Nanobody changes at the surface of a DUF4248 protein

The target was a DUF4248 domain-containing protein from Bacteroidaceae: MKEEMEKDERFIIRTYEKAELAHLYNPNMPLVSAMRKLRAWIRRNRQLTDALTATGENKRDHSYTPRQVSLIVAVLGEP

The starting binder was this nanobody: QVQLQESGGGLVQPGGSLRLSCAASGRTDGIDFASWFRQAPGKEREFVAVAFWDEGLTFYADSVQGRFTVSRDDAKNTVYLQMNSLKPEDTAVYYCAIAVLDYDGRLTQYWGQGTQVTVSS

Co-folded model of the target and the binder:
Amino acid sequence: MKEEMEKDERFIIRTYEKAELAHLYNPNMPLVSAMRKLRAWIRRNRQLTDALTATGENKRDHSYTPRQVSLIVAVLGEP
Amino acid sequence: QVQLQESGGGLVQPGGSLRLSCAASGRTDGIDFASWFRQAPGKEREFVAVAFWDEGLTFYADSVQGRFTVSRDDAKNTVYLQMNSLKPEDTAVYYCAIAVLDYDGRLTQYWGQGTQVTVSS
Repeated sequence: MKEEMEKDERFIIRTYEKAELAHLYNPNMPLVSAMRKLRAWIRRNRQLTDALTATGENKRDHSYTPRQVSLIVAVLGEP
Repeated sequence: QVQLQESGGGLVQPGGSLRLSCAASGRTDGIDFASWFRQAPGKEREFVAVAFWDEGLTFYADSVQGRFTVSRDDAKNTVYLQMNSLKPEDTAVYYCAIAVLDYDGRLTQYWGQGTQVTVSS
């Protein structure tokens, strides 16, 4: 039997595309809507927004770094 | 495995204070951060506060900034939420969540069963 990692459903802190993370948080809606909702949830917390900016997050970036993912999960809870 | 035991909730008058505790037991190696969330009847769970374990970094929801303080006692593996200047809109079940990060980057978030805070005349 090959590989047990596929049985582990726990969330992994790693680089995620922003769309990928948004989908994990809201899997039952169109991706554009999931992205909009994730951004809105993040913007509701000024300290989270400031911390993300301090890590160098750029609106044009397509992904979150592992550090940025950790900050987001700490405030939003794991998807 | 981590077990969480929340306590400290209750009924308090507007303007009052409460201190919530969240005691962690079991395999507490690798705690990365601890968060407090709350949920009022008919509403979605909302973030209240977080403390990161090794950096002293804390965040608060805008609605509680300046009134609530999260802290921890590493010797007791306990996280606290000091709630001052309580308002009726703070009424909710408060949940502690502790995130453990393993060597491979896998996160497991453990949740307490919740403690009721009611702010009412």

The site combined a helical face, with target L48, A51, L71, V73, A74 and V75 bordered by Q47 and R67, and loops carrying target R10 to I13, N45, G77 and E78. The nanobody's CDR1, CDR2 and framework covered the helices, while CDR3 ran along the target's R10 to I13 loop. Numbering is sequential along each chain and follows no antibody scheme. All structures were predicted, and every verdict on binding was computed from them rather than measured. Each step changed the baseline, meaning the best nanobody so far.

The first step, F33M+R106K, was predicted to destabilize the complex severely. In CDR1, F33 had rested against target V73 and A74, while R106 in CDR3 lay on target R10 and I12. The variant could not be placed reliably, so neither change could be singled out.

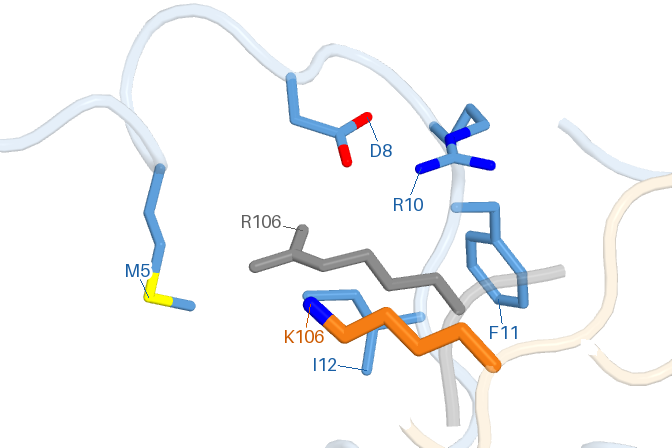
R106K on the earlier pose near target R10 and I12, with the old side chain gray, the new one orange and target residues blue. Dashes in these pictures mark polar contacts in a single prediction; the text follows the consensus of the predictions, so the two can differ.

For T58S+L107E, the predicted effect was neutral, and the baseline stood. In CDR2, S58 only grazed target Q47. In CDR3, L107 had shared a backbone hydrogen bond with target F11, whereas E107 paired with target I13, which lost its contacts with binder L101 and G105. Binder F33 traded target V73 for I13 and S70, and binder D32 gained a salt bridge to target R67. Gains and losses seem to have cancelled.

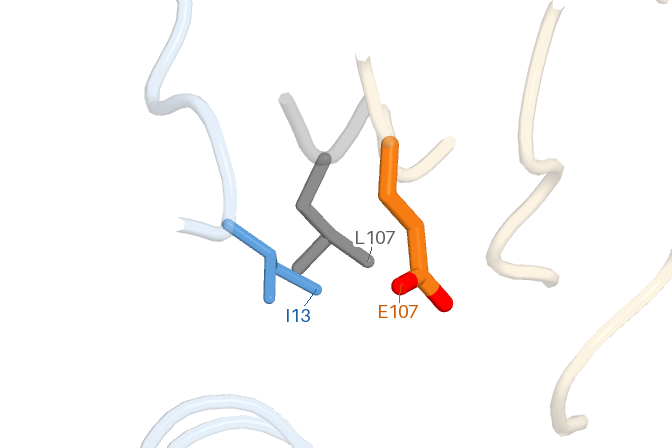
L107E beside target I13, with the old binder laid onto the new pose.

Q109E had a strongly negative predicted effect. This CDR3 glutamine had lightly touched target G77 and E78, and with glutamate no dependable binding mode emerged. Repulsion from the acidic target E78 is a plausible cause.

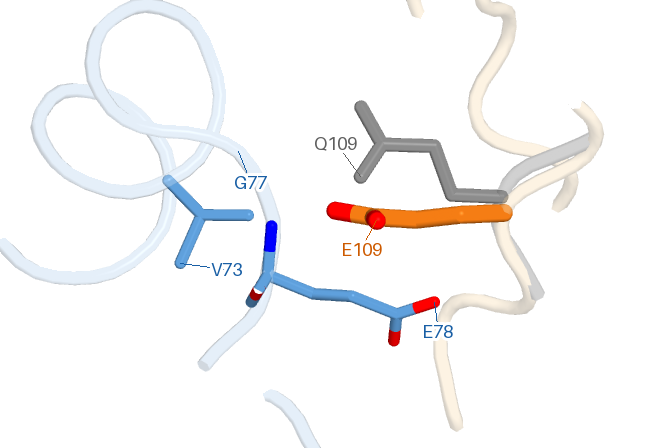
Q109E on the earlier pose, with target V73, G77 and E78.

D32L+R106Y was predicted to stabilize the complex and became the baseline. L32 in CDR1 brushed target S70, as the aspartate had. Y106 preserved the packing on target R10 and I12 without holding a positive charge beside that arginine, although binder T108 lost its hydrogen bond to it. Relief of repulsion is an attractive explanation, but the two changes were not separated.

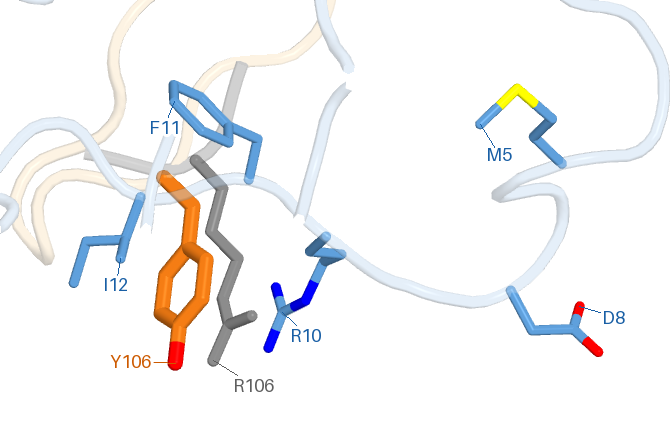
R106Y among target D8, R10, F11 and I12.

With F33L, the predicted effect was sharply negative, and the nanobody had no well-defined placement. Leucine is still hydrophobic, so the patch at target V73 and A74 apparently asked for something more, perhaps the reach and flat face of the phenyl ring.

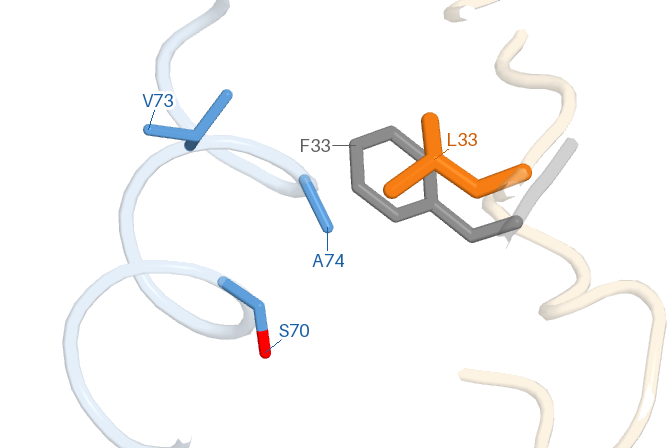
F33L opposite target S70, V73 and A74.

F33H+Y106M was predicted to destabilize the complex greatly. It put a more polar ring where phenylalanine had covered target V73 and A74, and a flexible chain where tyrosine had covered target R10 and I12. No trustworthy pose resulted. The previous step made position 33 the likelier culprit, without clearing M106.

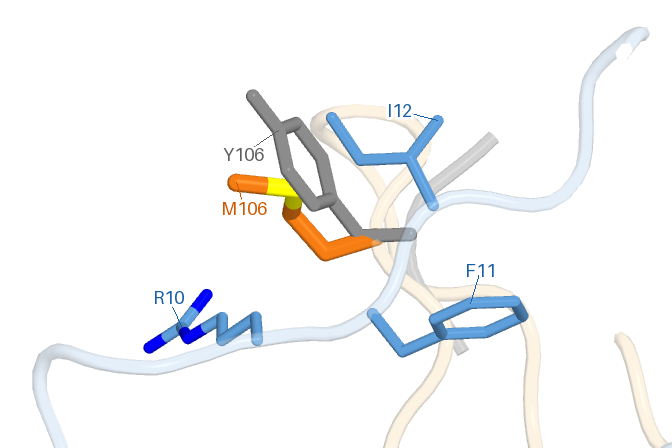
Y106M alongside target R10, F11 and I12.

The predicted effect of Q109M was positive, and it was carried forward. In the baseline, Q109 had made a hydrogen bond from its backbone to target E78. Methionine instead packed against target G77 and E78, while binder L107 gave up its contact with the latter. Taken with the glutamate result, this suggests that the spot suited a flexible nonpolar chain able to lie along the loop.

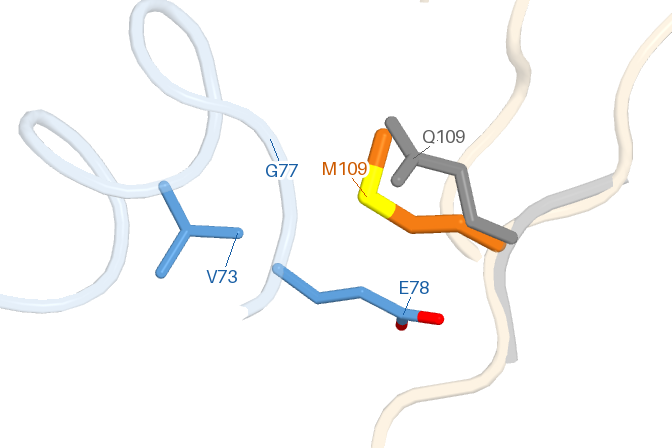
Q109M next to target V73, G77 and E78.

F33G+L107I brought a large predicted destabilization and left the binding mode unresolved. Glycine removed the side chain that had covered target V73 and A74. Isoleucine added branching near the backbone, where L107 had hydrogen bonded to target F11 and nestled against target F11 and I13. Either could have contributed.

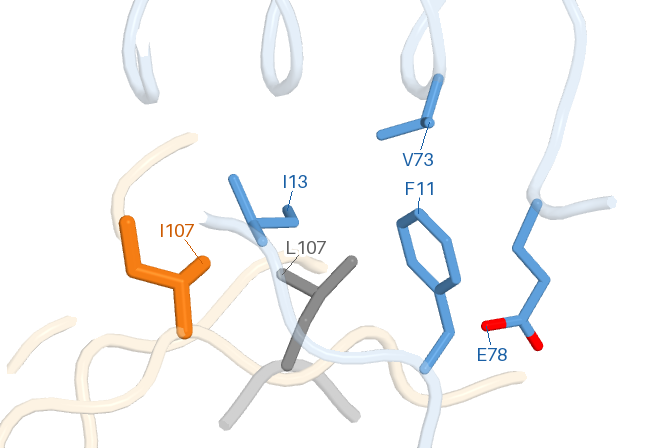
L107I with target F11, I13, V73 and E78.

For V50Y+F52Y, both in CDR2, the predicted effect was strongly negative. V50 had touched target A74, and F52 had spanned target S70, L71 and A74. The variant found no convincing fit, possibly because there was little room against this helix for an extra ring and two hydroxyls.

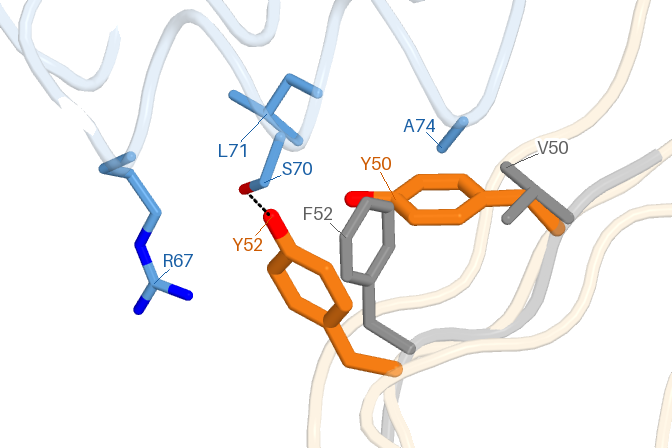
V50Y and F52Y facing target R67, S70, L71 and A74.

F33M+D104I was predicted to destabilize the complex. M33 still reached target V73 and A74, I104 in CDR3 skimmed target I12 as the aspartate had, and framework F47 gained contact with target A74. These contacts do not explain the decline, though it agreed with a preference for phenylalanine at binder position 33.

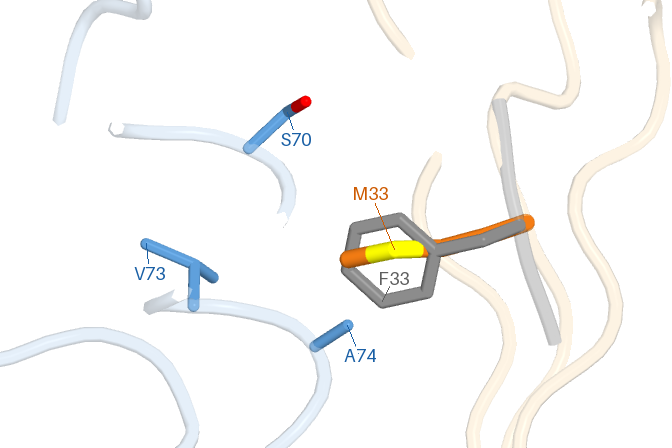
F33M near target S70, V73 and A74.

S35F+L57I had a negative predicted effect. In CDR1, S35 had hydrogen bonded to the backbone of target A74. Phenylalanine replaced that bond with packing on target L71 and A74, and the nanobody sat differently, its CDR2 position 57 moving from the fringe of target R67 and L71 to that of target A54. The added bulk may have forced the shift, but L57I could also have done so.

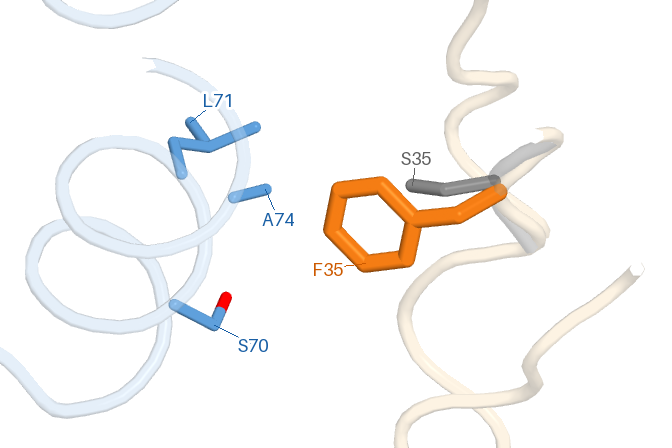
S35F with target S70, L71 and A74, the old binder laid onto the new pose.

W53Y left predicted stability essentially unchanged and was not retained. Although this position lay in CDR2, neither ring made a lasting contact with the target, which probably explains the indifference.

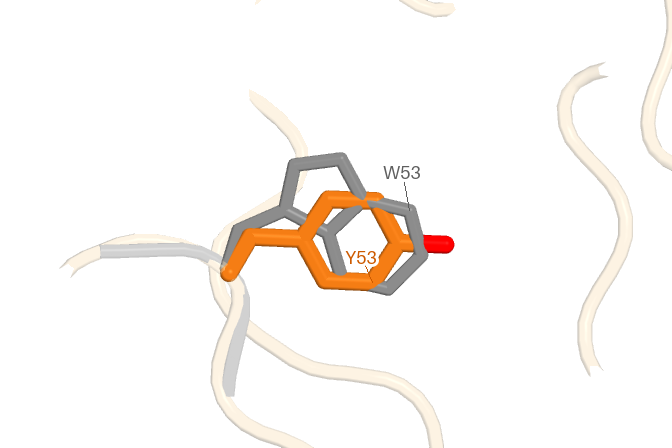
W53Y, with no target residue close enough to be drawn.

E55D+Y103S was predicted to stabilize the complex, and both changes joined the baseline. D55 in CDR2 kept the salt bridge to target R67, and binder F52 now packed against that arginine too. The shorter acid may have drawn it toward the ring. Position 103 in CDR3 had no steady partner before or after, but an indirect contribution through loop shape cannot be excluded.

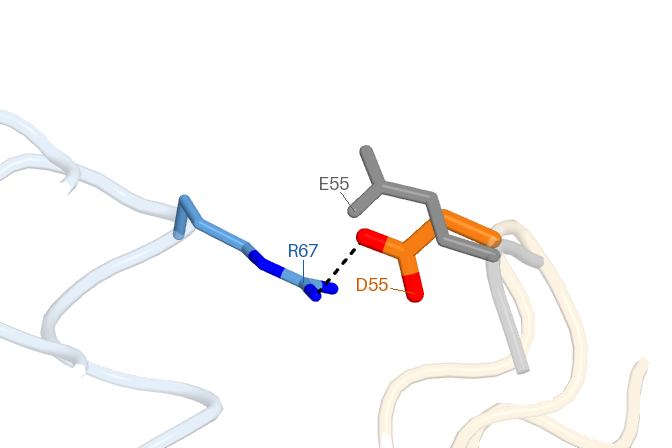
E55D beside target R67.

Y106L was neutral in its predicted effect, so tyrosine stayed. Leucine covered the same target residues, R10 and I12. This suggests that uncharged bulk sufficed here, with no special need for a ring or hydroxyl.

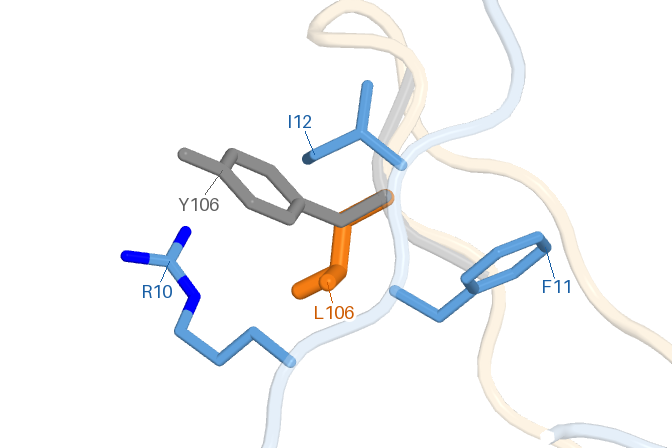
Y106L near target R10, F11 and I12.

F59S was predicted to destabilize the complex badly. F59 in CDR2 had bridged the helices, touching target Q47, L48, A51, L71 and V75. Small, polar serine presumably left this largely hydrophobic pocket empty, and the variant's position on the target became uncertain.

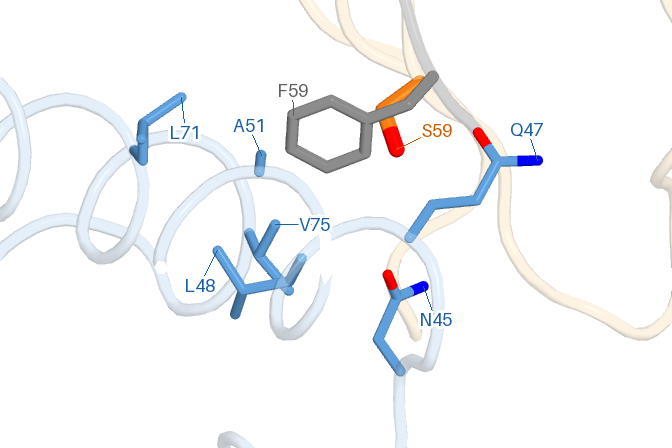
F59S on the earlier pose, among target Q47, L48, A51, L71 and V75.

The predicted effect of F59Y was strongly negative. Tyrosine held on to target Q47, A51 and L71 but lost target L48 and V75. Burying a hydroxyl without a partner is costly, which may have stopped the ring from seating fully.

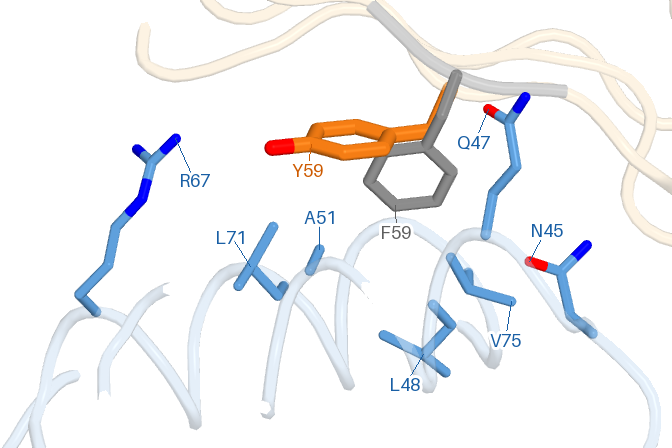
F59Y among target Q47, L48, A51, L71 and V75.

L57A produced a large predicted destabilization. Leucine had only grazed target R67 and L71; alanine kept just the light touch on the arginine, and the nanobody adopted another pose. Such slight contacts hardly account for the size of the loss, so leucine may also have supported the shape of CDR2.

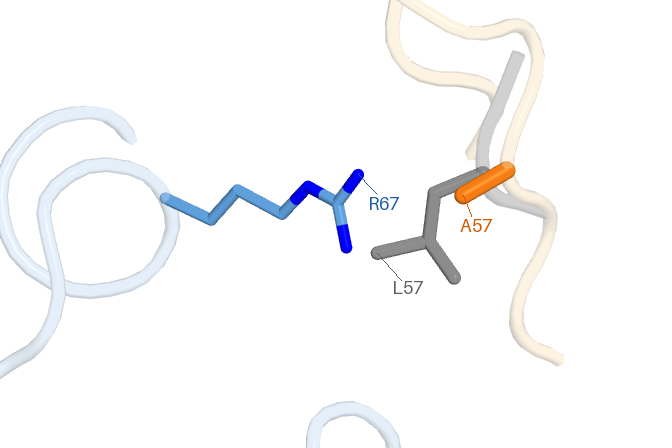
L57A near target R67, with the old binder laid onto the new pose.

F33Y had a negative predicted effect. The ring stayed on target A74 but left target V73. Binder V50 also lost target A74 and binder M109 lost target G77, while binder T108 regained its hydrogen bond to target R10. The added hydroxyl seems to have loosened the surrounding packing.

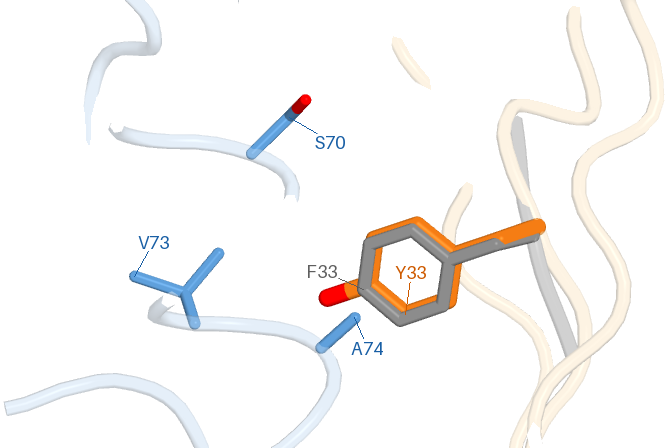
F33Y opposite target S70, V73 and A74.

The best design carried D32L+E55D+Y103S+R106Y+Q109M and was predicted to form a far more stable complex than the starting nanobody: QVQLQESGGGLVQPGGSLRLSCAASGRTDGILFASWFRQAPGKEREFVAVAFWDDGLTFYADSVQGRFTVSRDDAKNTVYLQMNSLKPEDTAVYYCAIAVLDSDGYLTMYWGQGTQVTVSS

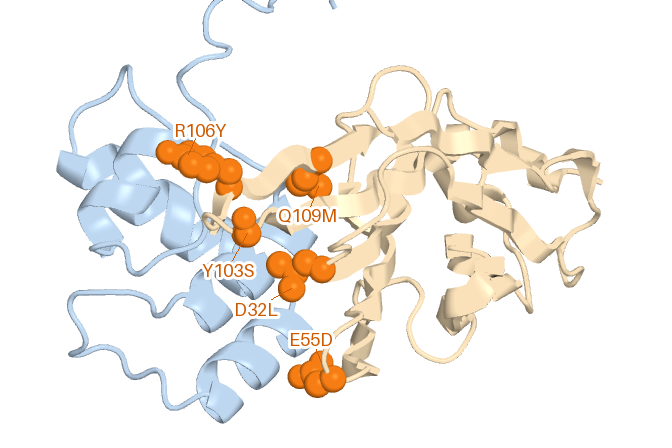
The final complex, with the target pale blue, the binder pale orange and side chains that differ from the start as orange spheres.

Overall, the predictions favored closely fitted phenylalanines on the target's hydrophobic helices: binder F33 over target V73 and A74, F59 in the pocket lined by target L48 and V75, and, on less direct evidence, F52 against target L71. Small side chains at binder S35 and V50 met target A74, and leucine was preferred at binder position 57. Around this core, binder D54 and D55 paired with target R67, and binder D102 with target R10, while framework Y60, D62 and Q65 hydrogen bonded to the target's N45 to Q47 stretch.

Along the loops, the predictions favored a CDR3 that paired backbones with target F11 and I13, offered uncharged bulk such as tyrosine or leucine at position 106, and laid M109 against target G77 and E78. They argued against an acid at binder position 109, against trimming L57 to alanine, and against shrinking F33 or F59 or giving either a hydroxyl. Large rings at binder positions 35 and 50 also looked unfavorable, though each was tried only alongside another change.